# Antibody mutations against a TlpA family disulfide reductase

The starting design was an antibody Fv modelled against a TlpA family protein disulfide reductase from Candidatus Marinimicrobia. All structures and outcomes here were predicted by computer, and none was tested experimentally.

Target: MNINRLILILGIAAISFGSCSSDNSAIKIEAKSLSLEESELREMPPFKLTYLDGNPFDSKLLEGKVLFIDFWATWCGPCLHEIPSMVEMGEKYKKYGFEVVGITVQSGDAEDIQPTIDRLNMDYHVLIGDEETMSAFGGIYGFPTNFLITKKGNIYRKFLGVYPNKAEVVEKDIRFLLGLDEKPIEDIG

Starting design: VH: QVQLVQSGAEVKKPGSSVKVSCKASGGTLRDDVVSWVRQAPGQGLEWMGGIFVSYGKANYAQKFQGRVTITADESTSTAYMELSSLRSEDTAVYYCARQDLLDIFGTLDVWGQGTTVTVSS VL: QSVLTQPPSVSEAPRQRVTISCSGSSSNIGRHGVNWYQQLPGKAPKLLIYYNSKRPSGVSDRFSGSKSGTSASLAISGLQSEDEADYYCAARESGSSTWVFGGGTQLTVL

Folding the sequences together gives this model.
Amino acid sequence: MNINRLILILGIAAISFGSCSSDNSAIKIEAKSLSLEESELREMPPFKLTYLDGNPFDSKLLEGKVLFIDFWATWCGPCLHEIPSMVEMGEKYKKYGFEVVGITVQSGDAEDIQPTIDRLNMDYHVLIGDEETMSAFGGIYGFPTNFLITKKGNIYRKFLGVYPNKAEVVEKDIRFLLGLDEKPIEDIG
Amino acid sequence: QVQLVQSGAEVKKPGSSVKVSCKASGGTLRDDVVSWVRQAPGQGLEWMGGIFVSYGKANYAQKFQGRVTITADESTSTAYMELSSLRSEDTAVYYCARQDLLDIFGTLDVWGQGTTVTVSS
Amino acid sequence: QSVLTQPPSVSEAPRQRVTISCSGSSSNIGRHGVNWYQQLPGKAPKLLIYYNSKRPSGVSDRFSGSKSGTSASLAISGLQSEDEADYYCAARESGSSTWVFGGGTQLTVL
């Protein structure tokens, strides 16, 4: 009888975070993708970008890995709040074939971005994004926007913004995609 | 499922503006991009721009940059398109269509019924 | 003109099969795939096929789609008079987060 009170409280808290898209009615997000088999998923678009030092990155480098792709910006408070958990998950699951890829958007040049990377100890792939890559992923309209990629290179799930249980949902997905756990059942209720 | 209901037909003079609404029923537009697509008589479909309703960020086709303003009111699940400095060649049916941003395929899957705008001198 | 190229019209007899072609480029169909829409006279477009070959719930399996490189095809089998409509292909365009459409194909069932 009191399920609606919990949902309202979480929704209100998410709305208060300002200019980044953070309110996704967190529970409804992924029903469509959870019903799909691997052969029914959309292929991740290939992309080529650069690291902050100008060295090239080709997404083909990470073939065979489970990927968490994070479209973020240095001015996006909700993005920065999530980065410590992405660092932790990257470290925890790297030995099973998991990689985090940060795609930095609208944040200036390397000198503007590097202080944030240093402060948050972002020890994964951090790249400078472009409009072609954002368009290829179906359009990036708000931050953070994240994608989980299967070992076969397919988009398993897309995440928009932040909400209280997101890290738990992401970790359950990672564990499933790595073959460590059974497929999660999304609890809407 | 979500349905999109648009405002009624409009007759306008050249140089004026029109504002068309697109309201969701049977759901919300919170996680959606609403696009505006027009169709001149006997012509094909032309994308004008779109807006991520929750964030309020719009983008526009270059052809319409400076004349079109797309806005949204998340609390009423309504998107708006305003076209200014109307010309006779702006006579068309104007459609709204949505993309569910949580859908990994990202298609324009739900369309409004269309709003006829006639610009006559 | 339209960024994606379609024949302006096709016709075929009832119960037969017709195909409608759509030609694009590497920056649209090649990279992003194709969607197909049916527009009945006086009606809004309706999604028939998304991501090259997938059908939404409620769309008959008489409609099928395919893609090869930068070209796509919509096939309609078991033609019925109710299939008379305009058919549009659509794709995203790289570098601008825009949608591009074909010029449309008018289908006549004779």
């Amino acid at each position: 009888m009191n399920i609606n009170r919990l949902i309202l409280i979480l929704g209100i808290a998410a709305i208060s975070f300002g200019s980044c898209s953070s309110d996704n009615s967190a529970i409804k997000i992924e029903a469509k993708s959870l019903s799909l088999e691997e052969s029914e998923l959309r292929e991740m678009p290939p992309f080529k970008l650069t690291y902050l030092d100008g060295n090239p990155f080709d997404s083909k480098l990470l073939e065979g890995k489970v990927l968490f792709i994070d479209f973020w910006a240095t001015w996006c408070g909700p993005c920065l709040h999530e980065i410590p958990s992405m660092v932790e998950m990257g470290e925890k699951y790297k030995k099973y074939g998991f990689e985090v890829v940060g795609i930095t958007v609208q944040s200036g040049d390397a000198e503007d971005i590097q202080p944030t990377i240093d402060r948050l100890n972002m020890d994964y792939h951090v790249l400078i994004g472009d409009e072609e890559t954002m368009s290829a992923f179906g359009g990036i309209y708000g931050f953070p926007t994240n994608f989980l990629i299967t070992k076969k290179g397919n988009i398993y799930r897309k995440f928009l913004g932040v909400y209280p249980n997101k890290a738990e949902v992401v970790e359950k997905d990672i564990r499933f995609l790595l073959g460590l756990d059974e497929k999660p059942i999304e609890d809407i209720g | 499922q979500v349905q999109l209901v648009q405002s009624g037909a409009e007759v306008k003079k050249p140089g004026s503006s029109v504002k068309v609404s697109c309201k969701a029923s049977g759901g919300t537009l919170r996680d959606d991009v609403v696009s505006w697509v027009r169709q001149a008589p006997g012509q094909g479909l032309e994308w004008m721009g779109g807006i991520f309703v929750s964030y309020g960020k719009a983008n526009y086709a270059q052809k319409f940059q400076g004349r079109v303003t797309i806005t949204a009111d998340e609390s009423t699940s309504t998107a708006y398109m305003e076209l200014s400095s109307l010309r006779s060649e702006d006579t068309a049916v104007y459609y709204c269509a949505r993309q569910d941003l949580l859908d990994i395929f990202g298609t324009l899957d739900v369309w409004g019924q269309g709003t006829t705008v006639t610009v006559s001198s | 003109q339209s960024v994606l190229t379609q024949p302006p019209s096709v016709s075929e007899a009832p119960r037969q099969r017709v195909t409608i072609s759509c030609s694009g480029s590497s920056s649209n169909i090649g990279r992003h795939g194709v969607n197909w829409y049916q527009q009945l006279p006086g009606k809004a477009p309706k999604l028939l096929i998304y991501y090259n070959s997938k059908r939404p719930s409620g769309v008959s399996d008489r409609f099928s789609g395919s893609k090869s490189g930068t070209s796509a095809s919509l096939a309609i089998s078991g033609l019925q008079s109710e299939d008379e409509a305009d058919y549009y292909c659509a794709a995203r365009e790289s570098g601008s987060s825009t949608w591009v459409f074909g010029g449309g194909t008018q289908l006549t069932v004779l």

Numbering runs sequentially along each chain. In CDR-H3, heavy-chain L101, L102, I104 and F105 lay against target L160, I155, L36, L41 and R42. Heavy-chain V33, F52, Y55 and L101 surrounded target Y141. The light chain met target E40, R42, E132, A136 and G138. Each round mutated the best design so far, called the baseline.

## Round 1: light-chain H to Q at position 32, R to W at position 92

H32, in CDR-L1, rested on target A136, and R92, in CDR-L3, on target G138. With both mutations the modelled interface improved, and this became the baseline.

Q32 hydrogen-bonded to target R42 and the A136 backbone, while W92 covered G138 and bonded to the S135 backbone. The pose shifted, and light-chain S94 and S97 also engaged S135. Exposed backbone probably suited these hydrogen-bond donors, though neither mutation can be credited alone.

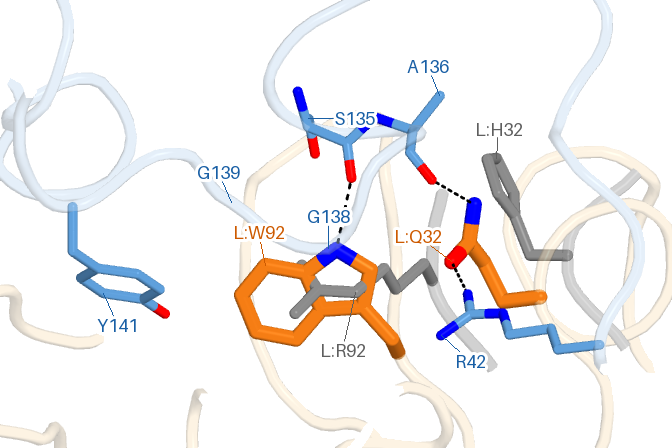
Light-chain Q32 and W92 near target R42, S135, A136 and G138, with old side chains gray, new ones orange and target residues blue. Each close-up shows one of several predicted models, with close polar atoms joined by dashes; the discussion ignores those that don't recur across predictions.

## Round 2: heavy-chain V to A at position 33, F to R at position 105

V33, in CDR-H1, contacted target Y141, and F105, in CDR-H3, lay on target L36 and R42. The pair scored far below the baseline and was dropped.

No reliable binding arrangement emerged. Alanine may have left a gap, or arginine may have been repelled by R42.

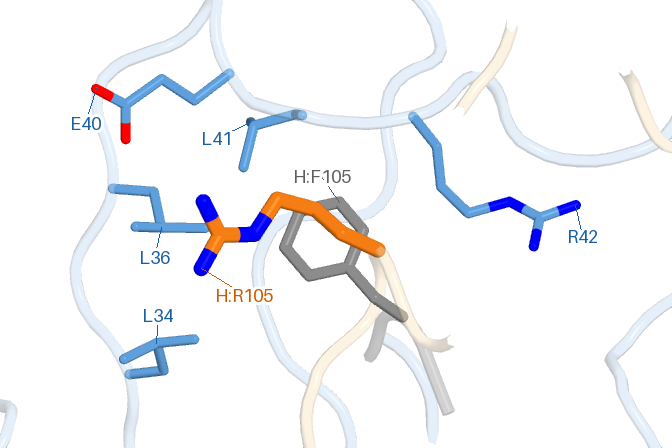
Heavy-chain F to R at position 105, with target L36, L41 and R42.

## Round 3: heavy-chain L to F at position 102, light-chain S to K at position 96

L102, in CDR-H3, touched target E30 and L160, while S96, in CDR-L3, had no consistent partner. Predicted binding was essentially unchanged, so the baseline stayed.

F102 kept L160, apparently enough of a nonpolar match, and K96 grazed target S135. Light-chain G95 took over from S94 in making a backbone hydrogen bond to S135.

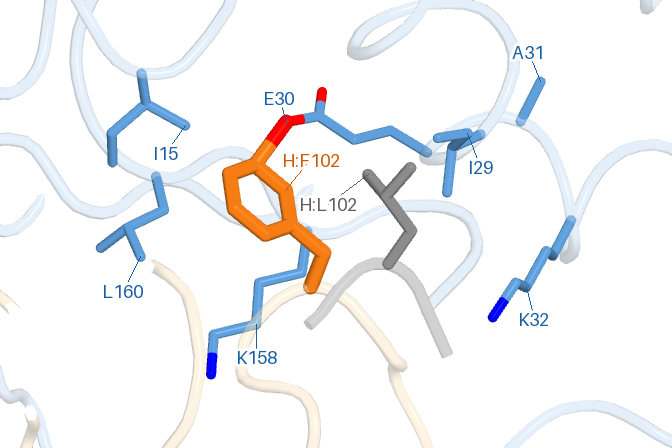
Heavy-chain L to F at position 102, with target I29, E30 and L160.

## Round 4: heavy-chain A to V at position 58, light-chain K to R at position 54

A58, in CDR-H2, made no lasting contact. K54, in CDR-L2, leaned on target E40 and hydrogen-bonded to its backbone. The variant scored level with the baseline and was not kept.

R54 retained that bond and added a salt bridge to E40, while V58 remained unengaged. Both basic residues seemed to suit this acidic spot.

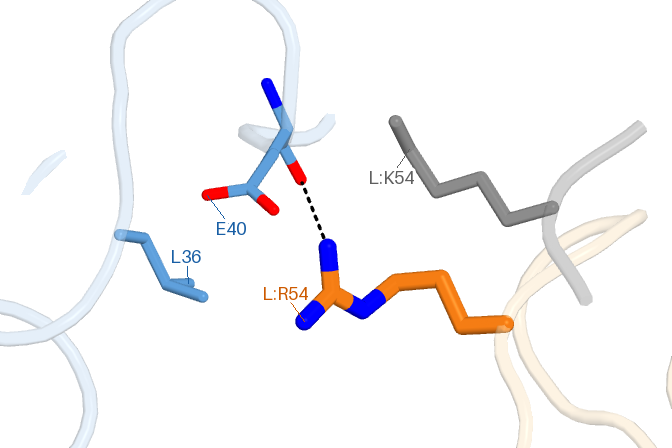
Light-chain K to R at position 54, with target L36 and E40.

## Round 5: heavy-chain I to L at position 104, F to W at position 105

In CDR-H3, I104 sat against target I155 and R157, with a backbone hydrogen bond to R42. F105 covered target L36 and R42. The modelled interface deteriorated sharply, and both mutations were discarded.

L104 moved to R157 and K158, W105 only brushed E40 and R42, and CDR-L2 lost its bonds to target E40 and E43. The altered shapes probably unseated the loop despite remaining hydrophobic.

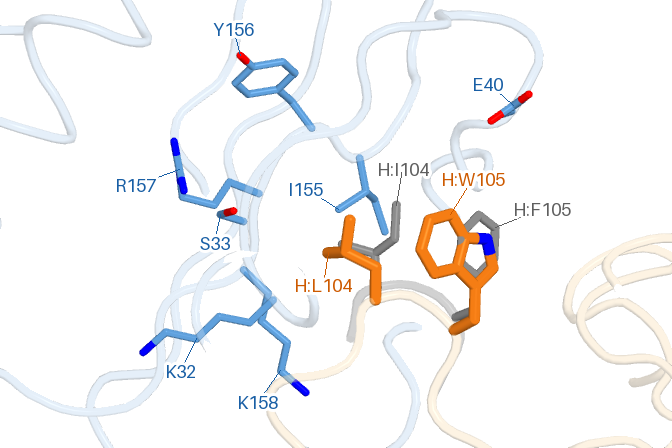
Heavy-chain L104 and W105, with target E40, I155, R157 and K158.

## Round 6: heavy-chain I to P at position 104

This time I104, with its contacts to target I155, R157 and R42, changed alone. The mutation was predicted to diminish binding greatly and was rejected.

Proline kept the backbone bond to R42 but lost I155 and R157, and heavy-chain F105 left target L36. Its short ring probably lacked isoleucine's reach and may have distorted CDR-H3.

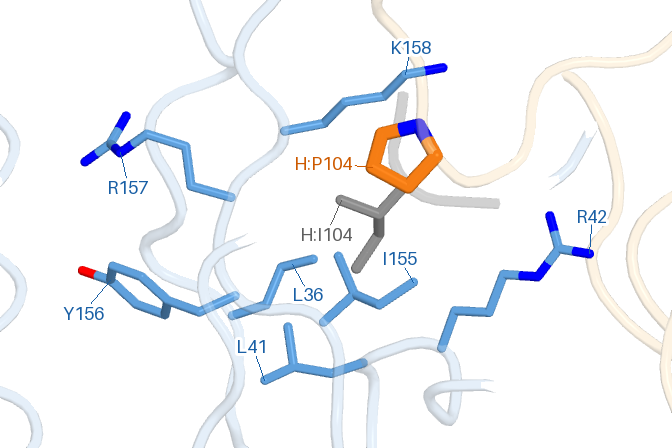
Heavy-chain I to P at position 104, with target L36, R42, I155 and R157.

## Round 7: light-chain S to H at position 94

S94, in CDR-L3, touched target S135 and bonded to it through its own backbone. Histidine was computed to be unfavorable, so serine stayed.

H94 preserved the bond and spread onto target E132 and A136. The contacts did not explain the loss.

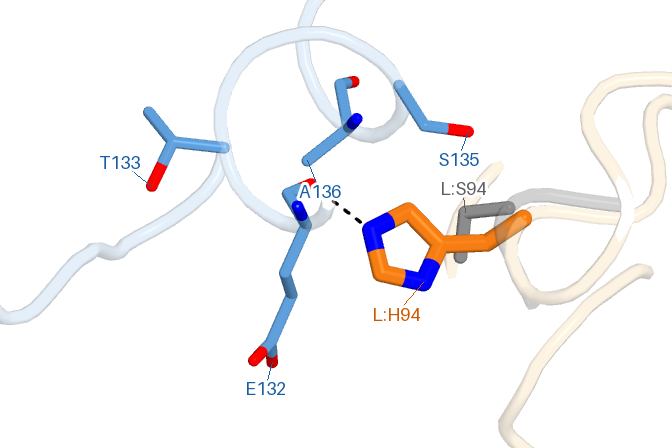
Light-chain S to H at position 94, with target E132, S135 and A136.

## Round 8: light-chain S to H at position 96, S to L at position 97

Of these CDR-L3 serines, S96 had no regular partner and S97 hydrogen-bonded to target S135. The pair was expected to reduce affinity and was set aside.

H96 found no partner either, and L97 merely rested against S135. Losing the hydroxyl at position 97 was a plausible cause.

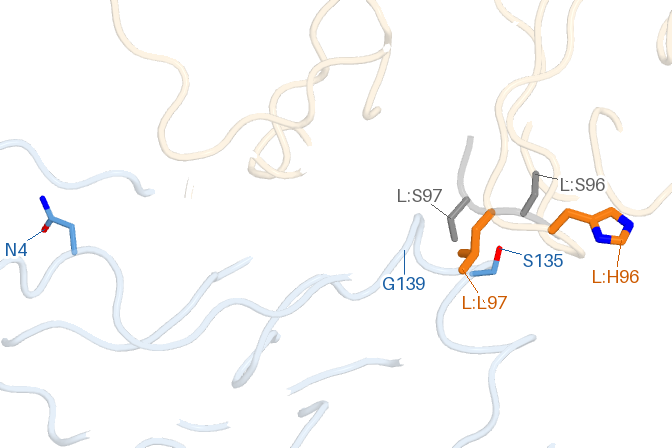
Light-chain H96 and L97, with target S135 and G139.

## Round 9: heavy-chain F to Y at position 105, light-chain T to P at position 98

F105 lay on target L36 and R42, while T98, in CDR-L3, had no stable target contact. This design scored far below the baseline and went no further.

Its placement on the target was uncertain. A hydroxyl may have been unwelcome beside L36, or proline may have bent CDR-L3.

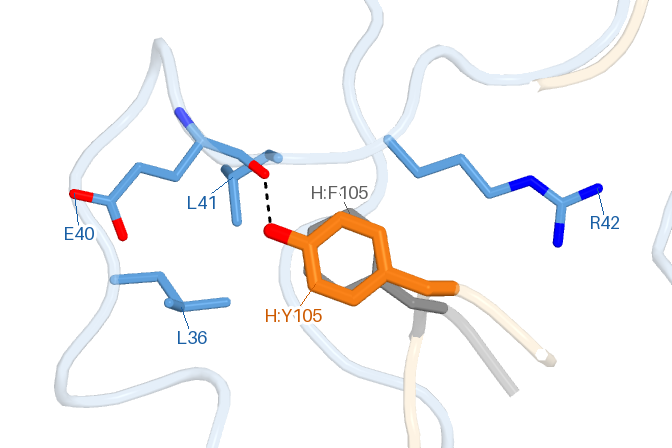
Heavy-chain F to Y at position 105, with target L36, L41 and R42.

## Round 10: light-chain G to E at position 95

G95, in CDR-L3, had no persistent contact with the target. Glutamate was predicted to boost binding and entered the baseline.

The pose shifted, but E95 found no steady partner, so contacts offered no explanation. Replacing a flexible glycine may have settled the loop.

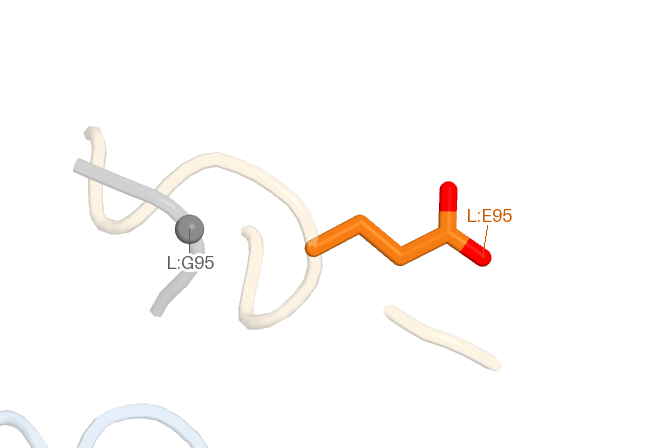
Light-chain G to E at position 95, with no target residue close enough to draw.

## Round 11: heavy-chain F to M at position 105, light-chain S to G at position 94

F105 covered target L36 and R42, with a backbone bond to R42, and S94 engaged target S135. The combination was computed to be unfavorable and was not adopted.

M105 reached L36, L41 and R42 but lacked that bond, while G94 switched to the target A136 backbone. Light-chain Q32 now bonded to R42 through its backbone instead. Losing the flat ring or loosening CDR-L3 could each have been responsible.

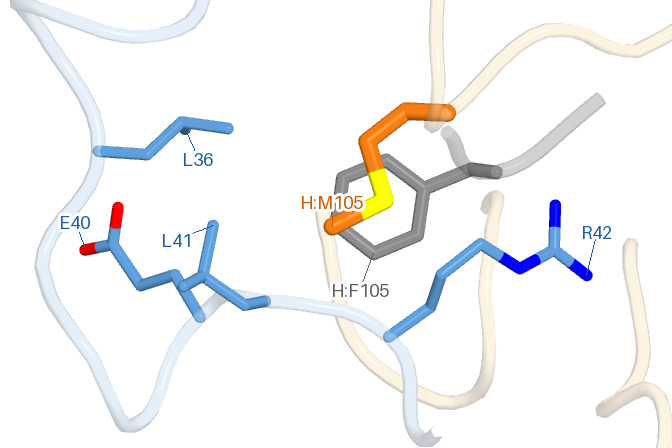
Heavy-chain F to M at position 105, with target L36, L41 and R42.

## Round 12: heavy-chain D to N at position 31, G to N at position 106

D31, in CDR-H1, grazed target K28 and L160, and G106, in CDR-H3, had no regular contact. Together the mutations were expected to enhance affinity, and both were carried forward.

N31 skimmed L160, N106 skimmed target R42 and G138, and heavy-chain I104 lost its backbone bond to R42 as the pose shifted. These faint contacts did not account for the gain.

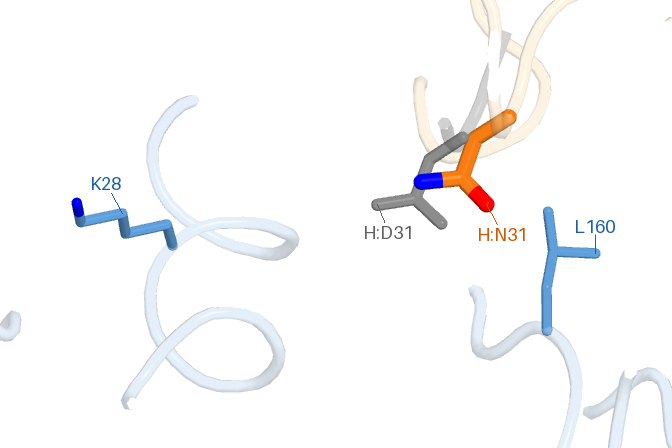
Heavy-chain D to N at position 31, with target K28 and L160.

## Round 13: heavy-chain F to L at position 105, D to P at position 109

In CDR-H3, F105 rested on target L36 and R42, and D109 lightly touched target K32. The modelled interface deteriorated severely, so the baseline stood.

L105 held only R42, P109 had no steady contact, and heavy-chain D103 lost its salt bridge to K32. Leucine may have been too short, or proline may have reshaped the loop.

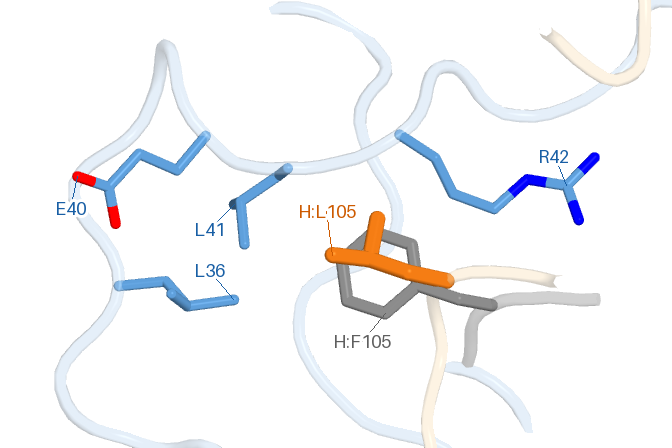
Heavy-chain F to L at position 105, with target L36, L41 and R42.

## Round 14: heavy-chain D to R at position 103

D103, in CDR-H3, formed a salt bridge with target K32. Reversing its charge was predicted to diminish binding, and aspartate was retained.

R103 lost the bridge and barely reached target K158. Arginine probably sat poorly among these lysines.

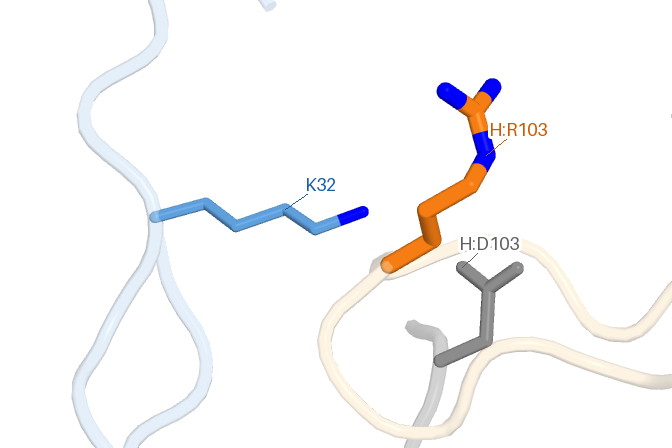
Heavy-chain D to R at position 103, with target K32.

## Round 15: heavy-chain Y to F at position 55, light-chain Q to Y at position 32

Y55, in CDR-H2, lay on target G142. Q32, in CDR-L1, hydrogen-bonded to target R42 and the A136 backbone. The pair was computed to be strongly unfavorable and was dropped.

F55 only grazed target Y141. Y32 bonded to the S135 and A136 backbone but touched R42 without a hydrogen bond. Either the missing hydroxyl at 55 or the bulk at 32 may have displaced the antibody.

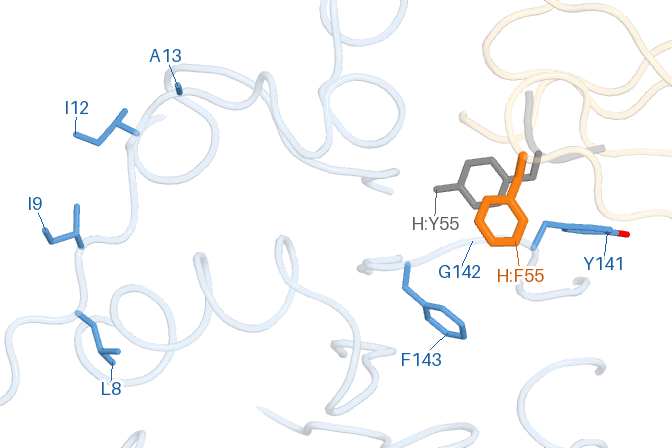
Heavy-chain Y to F at position 55, with target Y141, G142 and F143.

## Round 16: heavy-chain L to M at position 102

L102, in CDR-H3, now contacted target I29 and L160. Methionine scored about the same, and leucine remained.

M102 kept both contacts and added target A26. As with phenylalanine earlier, this spot seemed to accept varied hydrophobic shapes.

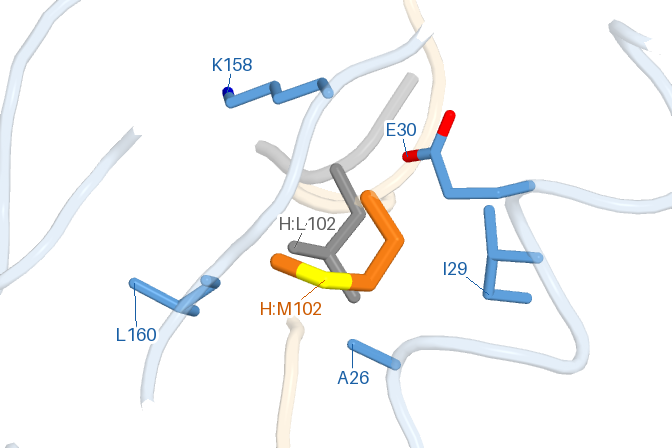
Heavy-chain L to M at position 102, with target A26, I29 and L160.

## The final design

The best design came from round 12. It carried light-chain Q32, W92 and E95 with heavy-chain N31 and N106, and scored far above the start, with a confidently predicted interface.

Final design: VH: QVQLVQSGAEVKKPGSSVKVSCKASGGTLRNDVVSWVRQAPGQGLEWMGGIFVSYGKANYAQKFQGRVTITADESTSTAYMELSSLRSEDTAVYYCARQDLLDIFNTLDVWGQGTTVTVSS VL: QSVLTQPPSVSEAPRQRVTISCSGSSSNIGRQGVNWYQQLPGKAPKLLIYYNSKRPSGVSDRFSGSKSGTSASLAISGLQSEDEADYYCAAWESESSTWVFGGGTQLTVL

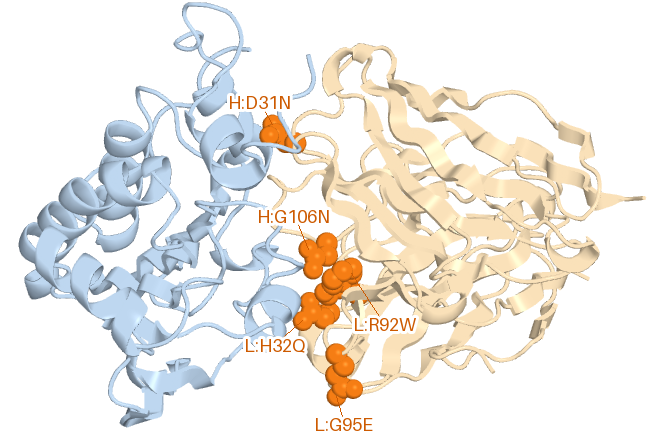
The whole final complex, with the target pale blue, the antibody pale orange and the side chains that differ from the start as orange spheres.

## What the predictions favored

The predictions favored a closely fitted, hydrophobic CDR-H3: heavy-chain I104 against target L41, I155 and R157, and F105 against L36 and R42. Every variant replacing either scored lower, although F105 never changed alone. Heavy-chain position 103 preferred an acid facing target K32, while 102 accepted leucine, methionine or phenylalanine beside L160. Heavy-chain V33, F52, Y55 and L101 supplied nonpolar and aromatic cover for target Y141 and G142.

On the light chain, the favored arrangement had Q32 and W92 hydrogen-bonding to target R42 and the S135–A136 backbone, small serines at 94 and 97, and a basic residue at 54 near E40. Light-chain E95 and the heavy-chain N31/N106 pair helped without forming firm contacts.

The predictions argued against proline at heavy-chain 104, positive charge at heavy-chain 103 and histidine at light-chain 94. Extra contacts alone were no reason to keep a mutation.